# Designing a minibinder against a Bacteroidota transcriptional repressor

A methionine on a short helical stretch, with an alanine and leucines close by, marks this site on a transcriptional repressor from Bacteroidota. The starting binder, 78 residues long, faced it with two helices.

Target sequence: MTKDIESTLKSKNINPTAMRLLVLDFLTKQTSAISLNDLEKGMGPSDRITLYRTLKTFEDKGLVHSIEDGTGATKYALCDIGCDGENHHDLHVHFYCNSCKETFCLPNTKIPEIALPAGFEPQEMNLIIKGICELCSH

Starting binder: SDEEDDDDDLSDEDLEKMLEAIENILDYFEENDLLGDGNGGNDDDDEDEEAMRRDYEQLKKLRRRYRRKIERRRRRSS

The two are predicted to dock like this:
């Protein structure tokens, strides 16, 4: 419902303009992460800059996170509750299906703790598993 | 008036879902009078109000575009 989407934006301190409501509605209906191109196909190519700025605002405010899945296109997916913009770390696994070409968030599969050599300071960690998703494996 | 070749990448179901979302959001704004006469008194409110009006008009353009796409597909399938 539009009221629920408005409340979600307000909870992240995002002014609920009509395009922001539409973009969030679109994201809530996706079962996989989507690229800017996927979003642009629904909104028209003339709006690409506006759509990019919307996704960046959502990312900065902790509503979505970006995923680099090795395809050359950045994907975006809704964050779990409790993600904030300052500590926007994706601590769960993402899965790329070689069959359907979709990228999924696996929120119940956490990235394992990895010991680094002394003096190495991590700033970002991404774990992408590539294979065949449940639907494509029958 | 854009080329229609890219529209074949979207299913009819996806087009209809997008149009429904656009209609619901436009109805929500109209029912709740969210495009008031610019009643803000500070600078932040003025910029947000312009964004609200711009996005509303953009969604009306998208509604027209999606209605045309769906009509064309229905004619092709009949």
């Amino acid at each position: 419902m539009t009221k629920d989407i408005e409340s979600t934006l307000k909870s992240k301190n995002i002014n609920p303009t009509a395009m922001r409501l539409l973009v969030l509605d679109f994201l809530t209906k996706q079962t996989s992460a989507i690229s800017l191109n996927d979003l642009e196909k629904g909104m028209g190519p003339s709006d690409r800059i506006t759509l990019y700025r919307t996704l960046k605002t959502f990312e900065d405010k902790g509503l979505v996170h970006s995923i680099e899945d090795g395809t050359g296109a950045t994907k975006y997916a809704l964050c779990d509750i409790g993600c904030d913009g300052e500590n926007h770390h994706d601590l769960h696994v993402h899965f790329y299906c070689n069959s359907c070409k979709e990228t999924f968030c696996l929120p119940n599969t956490k990235i394992p703790e990895i010991a680094l050599p002394a003096g190495f300071e991590p700033q970002e960690m991404n774990l992408i598993i590539k294979g065949i998703c449940e639907l494509c494996s029958h | 008036s854009d080329e229609e070749d890219d529209d074949d990448d979207l299913s009819d179901e996806d087009l209809e879902k997008m149009l429904e979302a656009i209609e619901n959001i436009l109805d929500y704004f109209e029912e709740n009078d969210l495009l008031g006469d610019g009643n803000g008194g500070n600078d932040d409110d003025d910029e947000d109000e312009e964004a609200m009006r711009r996005d509303y008009e953009q969604l009306k353009k998208l509604r027209r575009r999606y209605r045309r796409k769906i009509e064309r597909r229905r004619r092709r399938s009949s």

Every structure and outcome here was computed, and no affinity was measured. Each round changed the baseline, meaning the best design so far. Changed residues always belong to the binder, and the partners they touch belong to the target.

## Round 1: Tyr28Val

Tyr28, on the first helix, lay against the target's Thr2, Lys3 and Glu6 and hydrogen-bonded to Glu6. The predicted affinity with Tyr28Val trailed the baseline's by far. No reliable binding geometry emerged, perhaps because valine has neither the ring's reach nor its hydroxyl.

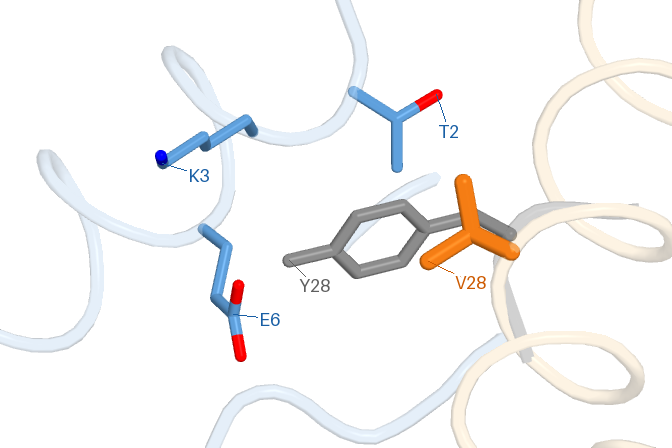
Tyr28Val laid onto the earlier pose, with the old side chain gray, the new one orange, and target Thr2, Lys3 and Glu6 blue. In every panel, a dashed line is a polar contact in that particular model; only those that persist from model to model count as bonds in the text.

## Round 2: Met52Ile and Asp55Trp

On the second helix, Met52 touched the target's Thr17. Asp55 sat against Thr17, Ala18 and Met19, hydrogen-bonding to Thr17 and the Met19 backbone. The pair was very unfavorable for predicted binding. The binder could not be placed with confidence. Losing the aspartate's hydrogen bonds was a plausible cause, although the changes were not separated.

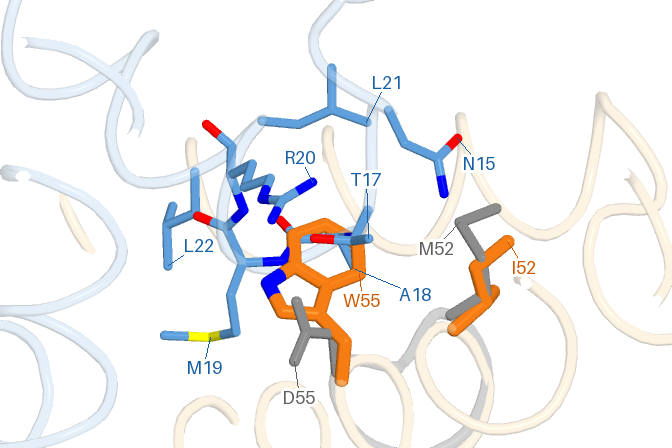
Met52Ile and Asp55Trp laid onto the earlier pose, near target Thr17, Ala18 and Met19.

## Round 3: Ile25Val

Ile25, on the first helix, rested on the target's Ala18, Leu21 and Leu22. Per the model, Ile25Val probably lowered affinity sharply. The complex became uncertain, suggesting that this nonpolar patch was sensitive to losing even one methyl group.

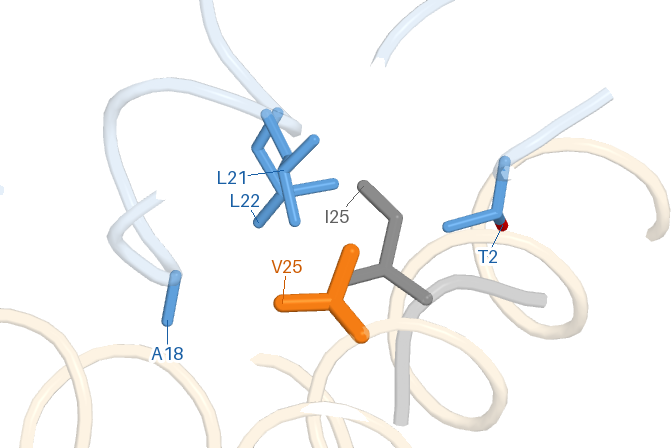
Ile25Val beside target Ala18, Leu21 and Leu22.

## Round 4: Asp55Tyr

This time Asp55, hydrogen-bonded to the target's Thr17 and Met19 backbone, changed alone. Predicted affinity fell far below the baseline's, and no dependable pose was found. A small carboxylate can accept hydrogen bonds from exposed backbone at the start of a helix, which a bulky ring probably could not reproduce.

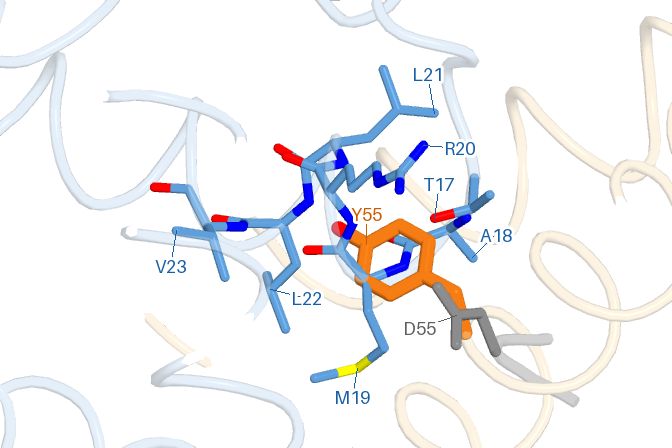
Asp55Tyr laid onto the earlier pose, near target Thr17, Ala18 and Met19.

## Round 5: Lys69Leu

Lys69, on the second helix, had no lasting contact with the target. The change was about neutral for predicted binding, and the baseline stayed. Leucine found no steady partner either, so its nonpolar surface presumably had nothing to cover.

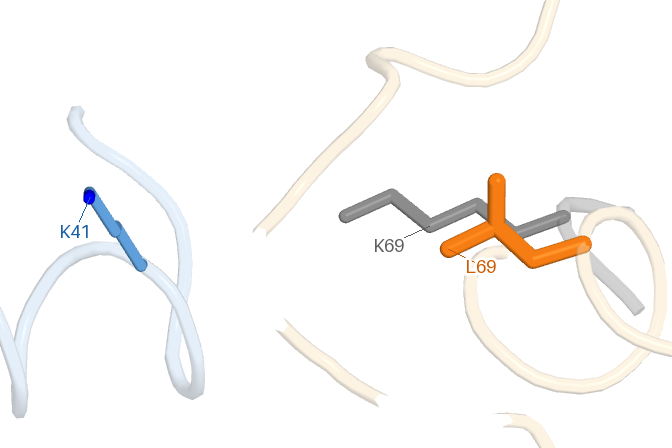
Lys69Leu with target Lys41.

## Round 6: Leu10Met and Tyr28Phe

Leu10, in a loop, grazed the target's Lys41, while Tyr28 touched Thr2, Lys3 and Glu6. The model indicated plainly lower affinity for the pair. Met10 still only grazed Lys41, and Phe28 kept the ring contacts but lost the hydrogen bond to Glu6. The missing hydroxyl was the likelier cause, though it was not tested alone.

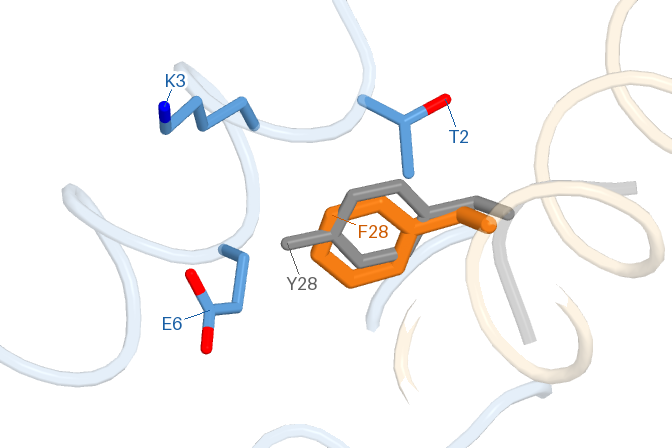
Tyr28Phe beside target Thr2, Lys3 and Glu6.

## Round 7: Leu59Glu

Leu59, on the second helix, covered the target's Ala18, Met19 and Leu22. The affinity predicted with glutamate lagged far behind the baseline's. No convincing complex formed, probably because burying a charge among nonpolar side chains costs it water without supplying a partner.

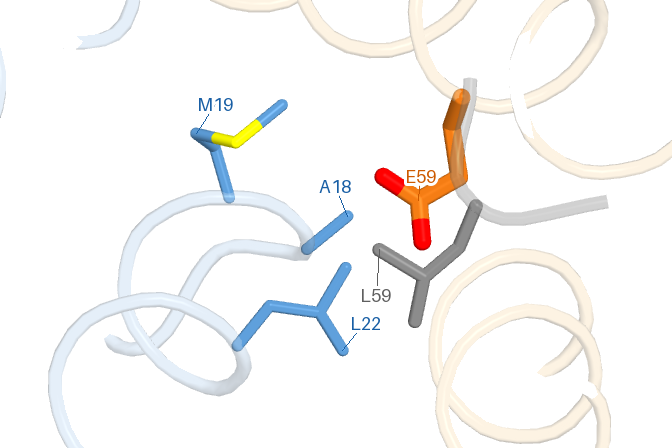
Leu59Glu beside target Ala18, Met19 and Leu22.

## Round 8: Ile25Phe and Met52Leu

Ile25 contacted the target's Ala18, Leu21 and Leu22, and Met52 contacted Thr17. The computed effect on binding was strongly unfavorable, leaving the binder's placement unresolved. Phenylalanine may have crowded a space suited to isoleucine, but Met52Leu could have contributed.

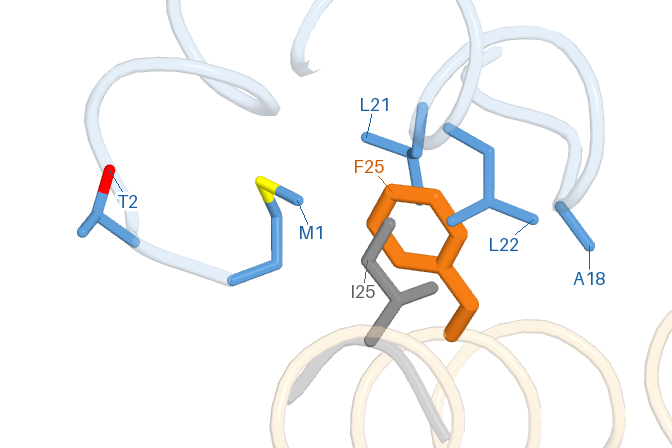
Ile25Phe beside target Ala18, Leu21 and Leu22.

## Round 9: Met52Gln and Leu59Val

Met52 lay on the target's Thr17, and Leu59 on Ala18, Met19 and Leu22. By the model's estimate, the pair left affinity about unchanged, and neither was kept.

Gln52 still touched Thr17 and added a hydrogen bond to the Pro16 backbone, while Val59 retained leucine's partners. Elsewhere, Tyr28 lost Lys3, and Asp55 lost Ala18 and its bond to the Met19 backbone. Gains and losses may have cancelled. Unlike glutamate, valine preserved the nonpolar character of position 59.

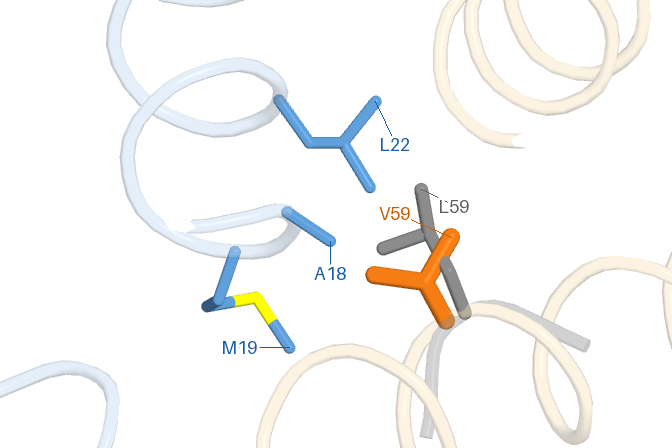
Leu59Val beside target Ala18, Met19 and Leu22.

## Round 10: Tyr66Phe

Tyr66, on the second helix, touched the target's Gly42 and hydrogen-bonded to its backbone. The predicted affinity with Tyr66Phe exceeded the baseline's, and this design became the new baseline.

Phe66 gave up Gly42 and settled against Met43. Methionine's flexible, nonpolar side chain suits an aromatic ring, and that contact was apparently worth more than the hydrogen bond, which had to compete with water.

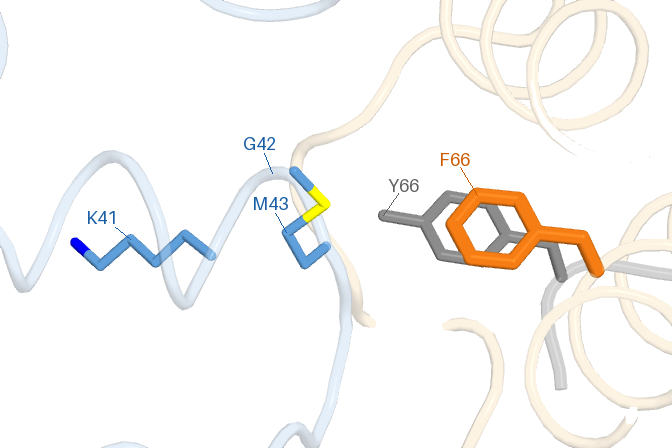
Tyr66Phe beside target Lys41, Gly42 and Met43.

## Round 11: Asp48Glu and Leu62Met

Both positions lay on the second helix. Asp48 only brushed the target's Asn15, and Leu62 in this baseline touched Met19. The pair was favorable for predicted binding, and both changes were carried forward.

Glu48 lay against Asn15 and hydrogen-bonded to it. Met62 spanned Met19, Leu22 and Met43, and Leu59 picked up contact with Met19. Longer side chains of similar chemistry seemed to close gaps, but neither change could be credited alone.

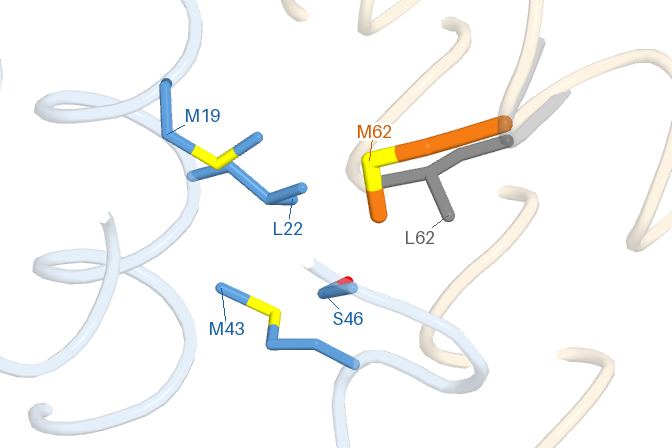
Leu62Met beside target Met19, Leu22 and Met43.

## Round 12: Leu10Tyr and Tyr28Trp

Leu10 skimmed the target's Lys41 and Gly42, while Tyr28 still hydrogen-bonded to Glu6. According to the model, the pair probably reduced affinity greatly.

Tyr10 rested on Gly42. Trp28 kept contact with Thr2, Lys3 and Glu6, but without the hydrogen bond. Every replacement of Tyr28 had removed its hydroxyl and accompanied a setback, which suggested that the group mattered, although Tyr10 might have shared the blame here.

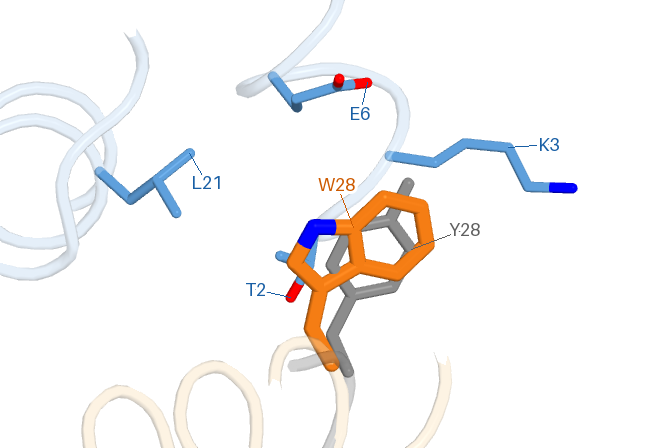
Tyr28Trp beside target Thr2, Lys3 and Glu6.

## Round 13: Phe29Val and Asp43Gly

Phe29, on the first helix, touched the target's Thr17, Ala18 and Leu21. The binder's Asp43, on the second helix, had no steady partner. Predicted affinity roughly equalled the baseline's, and the pair was not adopted.

Val29 reached only Ala18, and Gly43 made no lasting contact. Glu48 gained a salt bridge to the target's Arg20, which may have offset the loss of the ring.

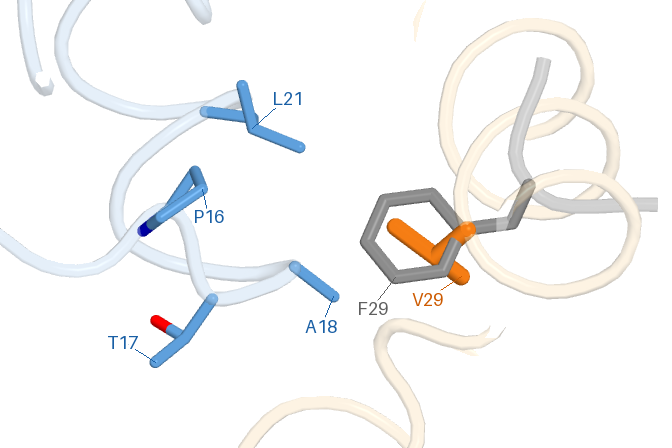
Phe29Val near target Thr17, Ala18 and Leu21.

## Round 14: Asp9Ser and Ile25Phe

Asp9, in a loop, had originally formed a salt bridge with the target's Lys41 but now scarcely reached it. Ile25 remained on Ala18, Leu21 and Leu22. The modelled effect on binding was highly unfavorable, with no trustworthy pose. Ile25Phe was shared with round 8, making crowding the natural suspect, though it was never tested alone.

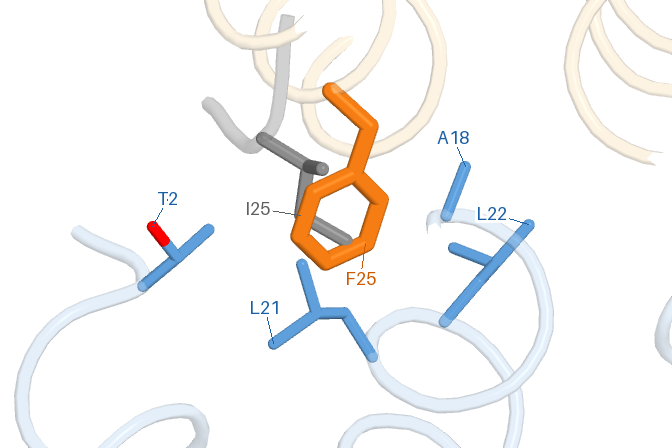
Ile25Phe with target Thr2, Ala18, Leu21 and Leu22.

## Round 15: Leu10Arg and Ile25Val

Leu10 lightly touched the target's Lys41 and Gly42, and Ile25 covered Ala18, Leu21 and Leu22. Per the model, these changes probably weakened binding severely.

Arg10 hydrogen-bonded to the backbone of Lys41 and Gly44, and Val25 kept isoleucine's partners. However, the binder's Met18 lost Phe26, and its Arg65 lost a hydrogen bond to the Pro45 backbone. Given round 3, valine was the likely liability: touching the same residues need not mean filling the space equally well.

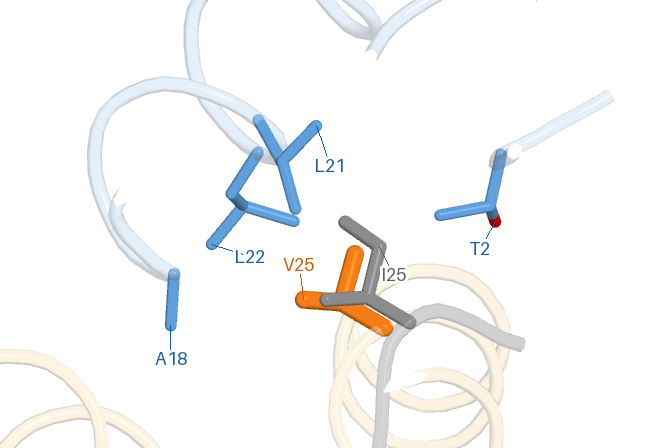
Ile25Val with target Thr2, Ala18, Leu21 and Leu22.

## Round 16: Met62Gln and Phe66Trp

Met62 bridged the target's Met19, Leu22 and Met43, and Phe66 also lay on Met43. The pair's predicted affinity fell well short of the baseline's, and the binding geometry was left in doubt. A polar amide among nonpolar partners, an oversized ring, or both could have been responsible.

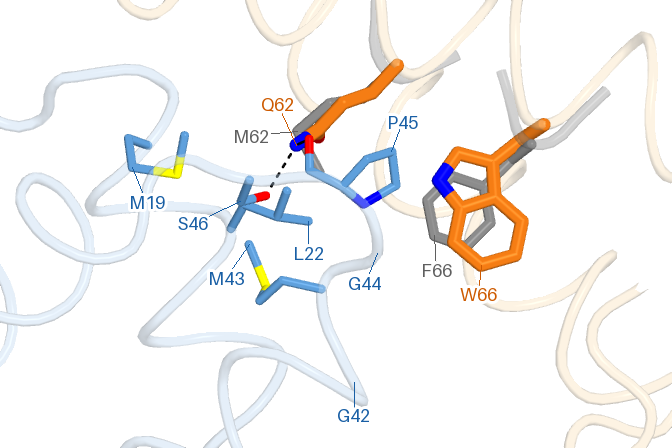
Met62Gln and Phe66Trp near target Met19, Leu22, Gly42 and Met43.

## Round 17: Gln58Ala

Gln58, on the second helix, leaned on the target's Met19. The change was roughly neutral for predicted binding and was not kept. Ala58 hardly reached Met19, so glutamine's contact had probably contributed little.

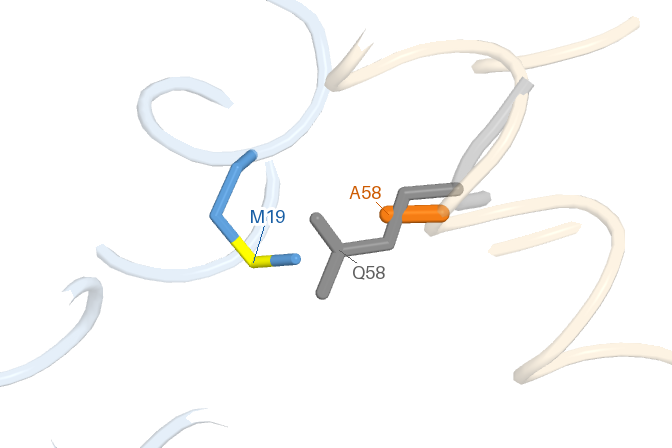
Gln58Ala beside target Met19.

## What the predictions favor

The best design came from round 11 and carried Asp48Glu, Leu62Met and Tyr66Phe. It outranked the start, and its interface was predicted with confidence.

Final binder: SDEEDDDDDLSDEDLEKMLEAIENILDYFEENDLLGDGNGGNDDDDEEEEAMRRDYEQLKKMRRRFRRKIERRRRRSS

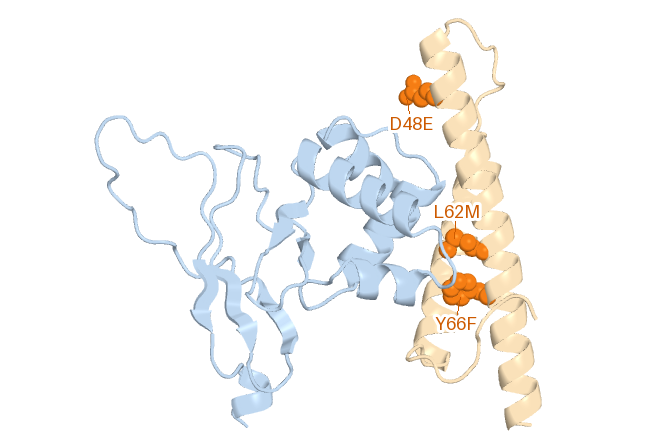
The final complex, with the target pale blue, the binder pale orange, and side chains differing from the start as orange spheres.

The predictions favored close-fitting nonpolar cover for the target's Ala18, Met19, Leu21, Leu22 and Met43. On the binder, that meant isoleucine at 25, leucine or possibly valine at 59, methionine at 62 and phenylalanine at 66. The binder's Met18 and Ile22 also covered Leu22 but were never varied.

Around this core, the model preferred specific polar partners: Tyr28 for the target's Glu6, and Asp55 for Thr17 and the Met19 backbone. Glu48 reached Asn15, although its benefit was seen only together with Met62. Positions 58 and 69 looked tolerant, as did 29, 43 and 52 in certain combinations.

The predictions argued against shrinking or enlarging Ile25, placing a charge at 59, putting an aromatic ring at 55, or giving up Tyr28's hydroxyl. They also disfavored combining glutamine at 62 with tryptophan at 66.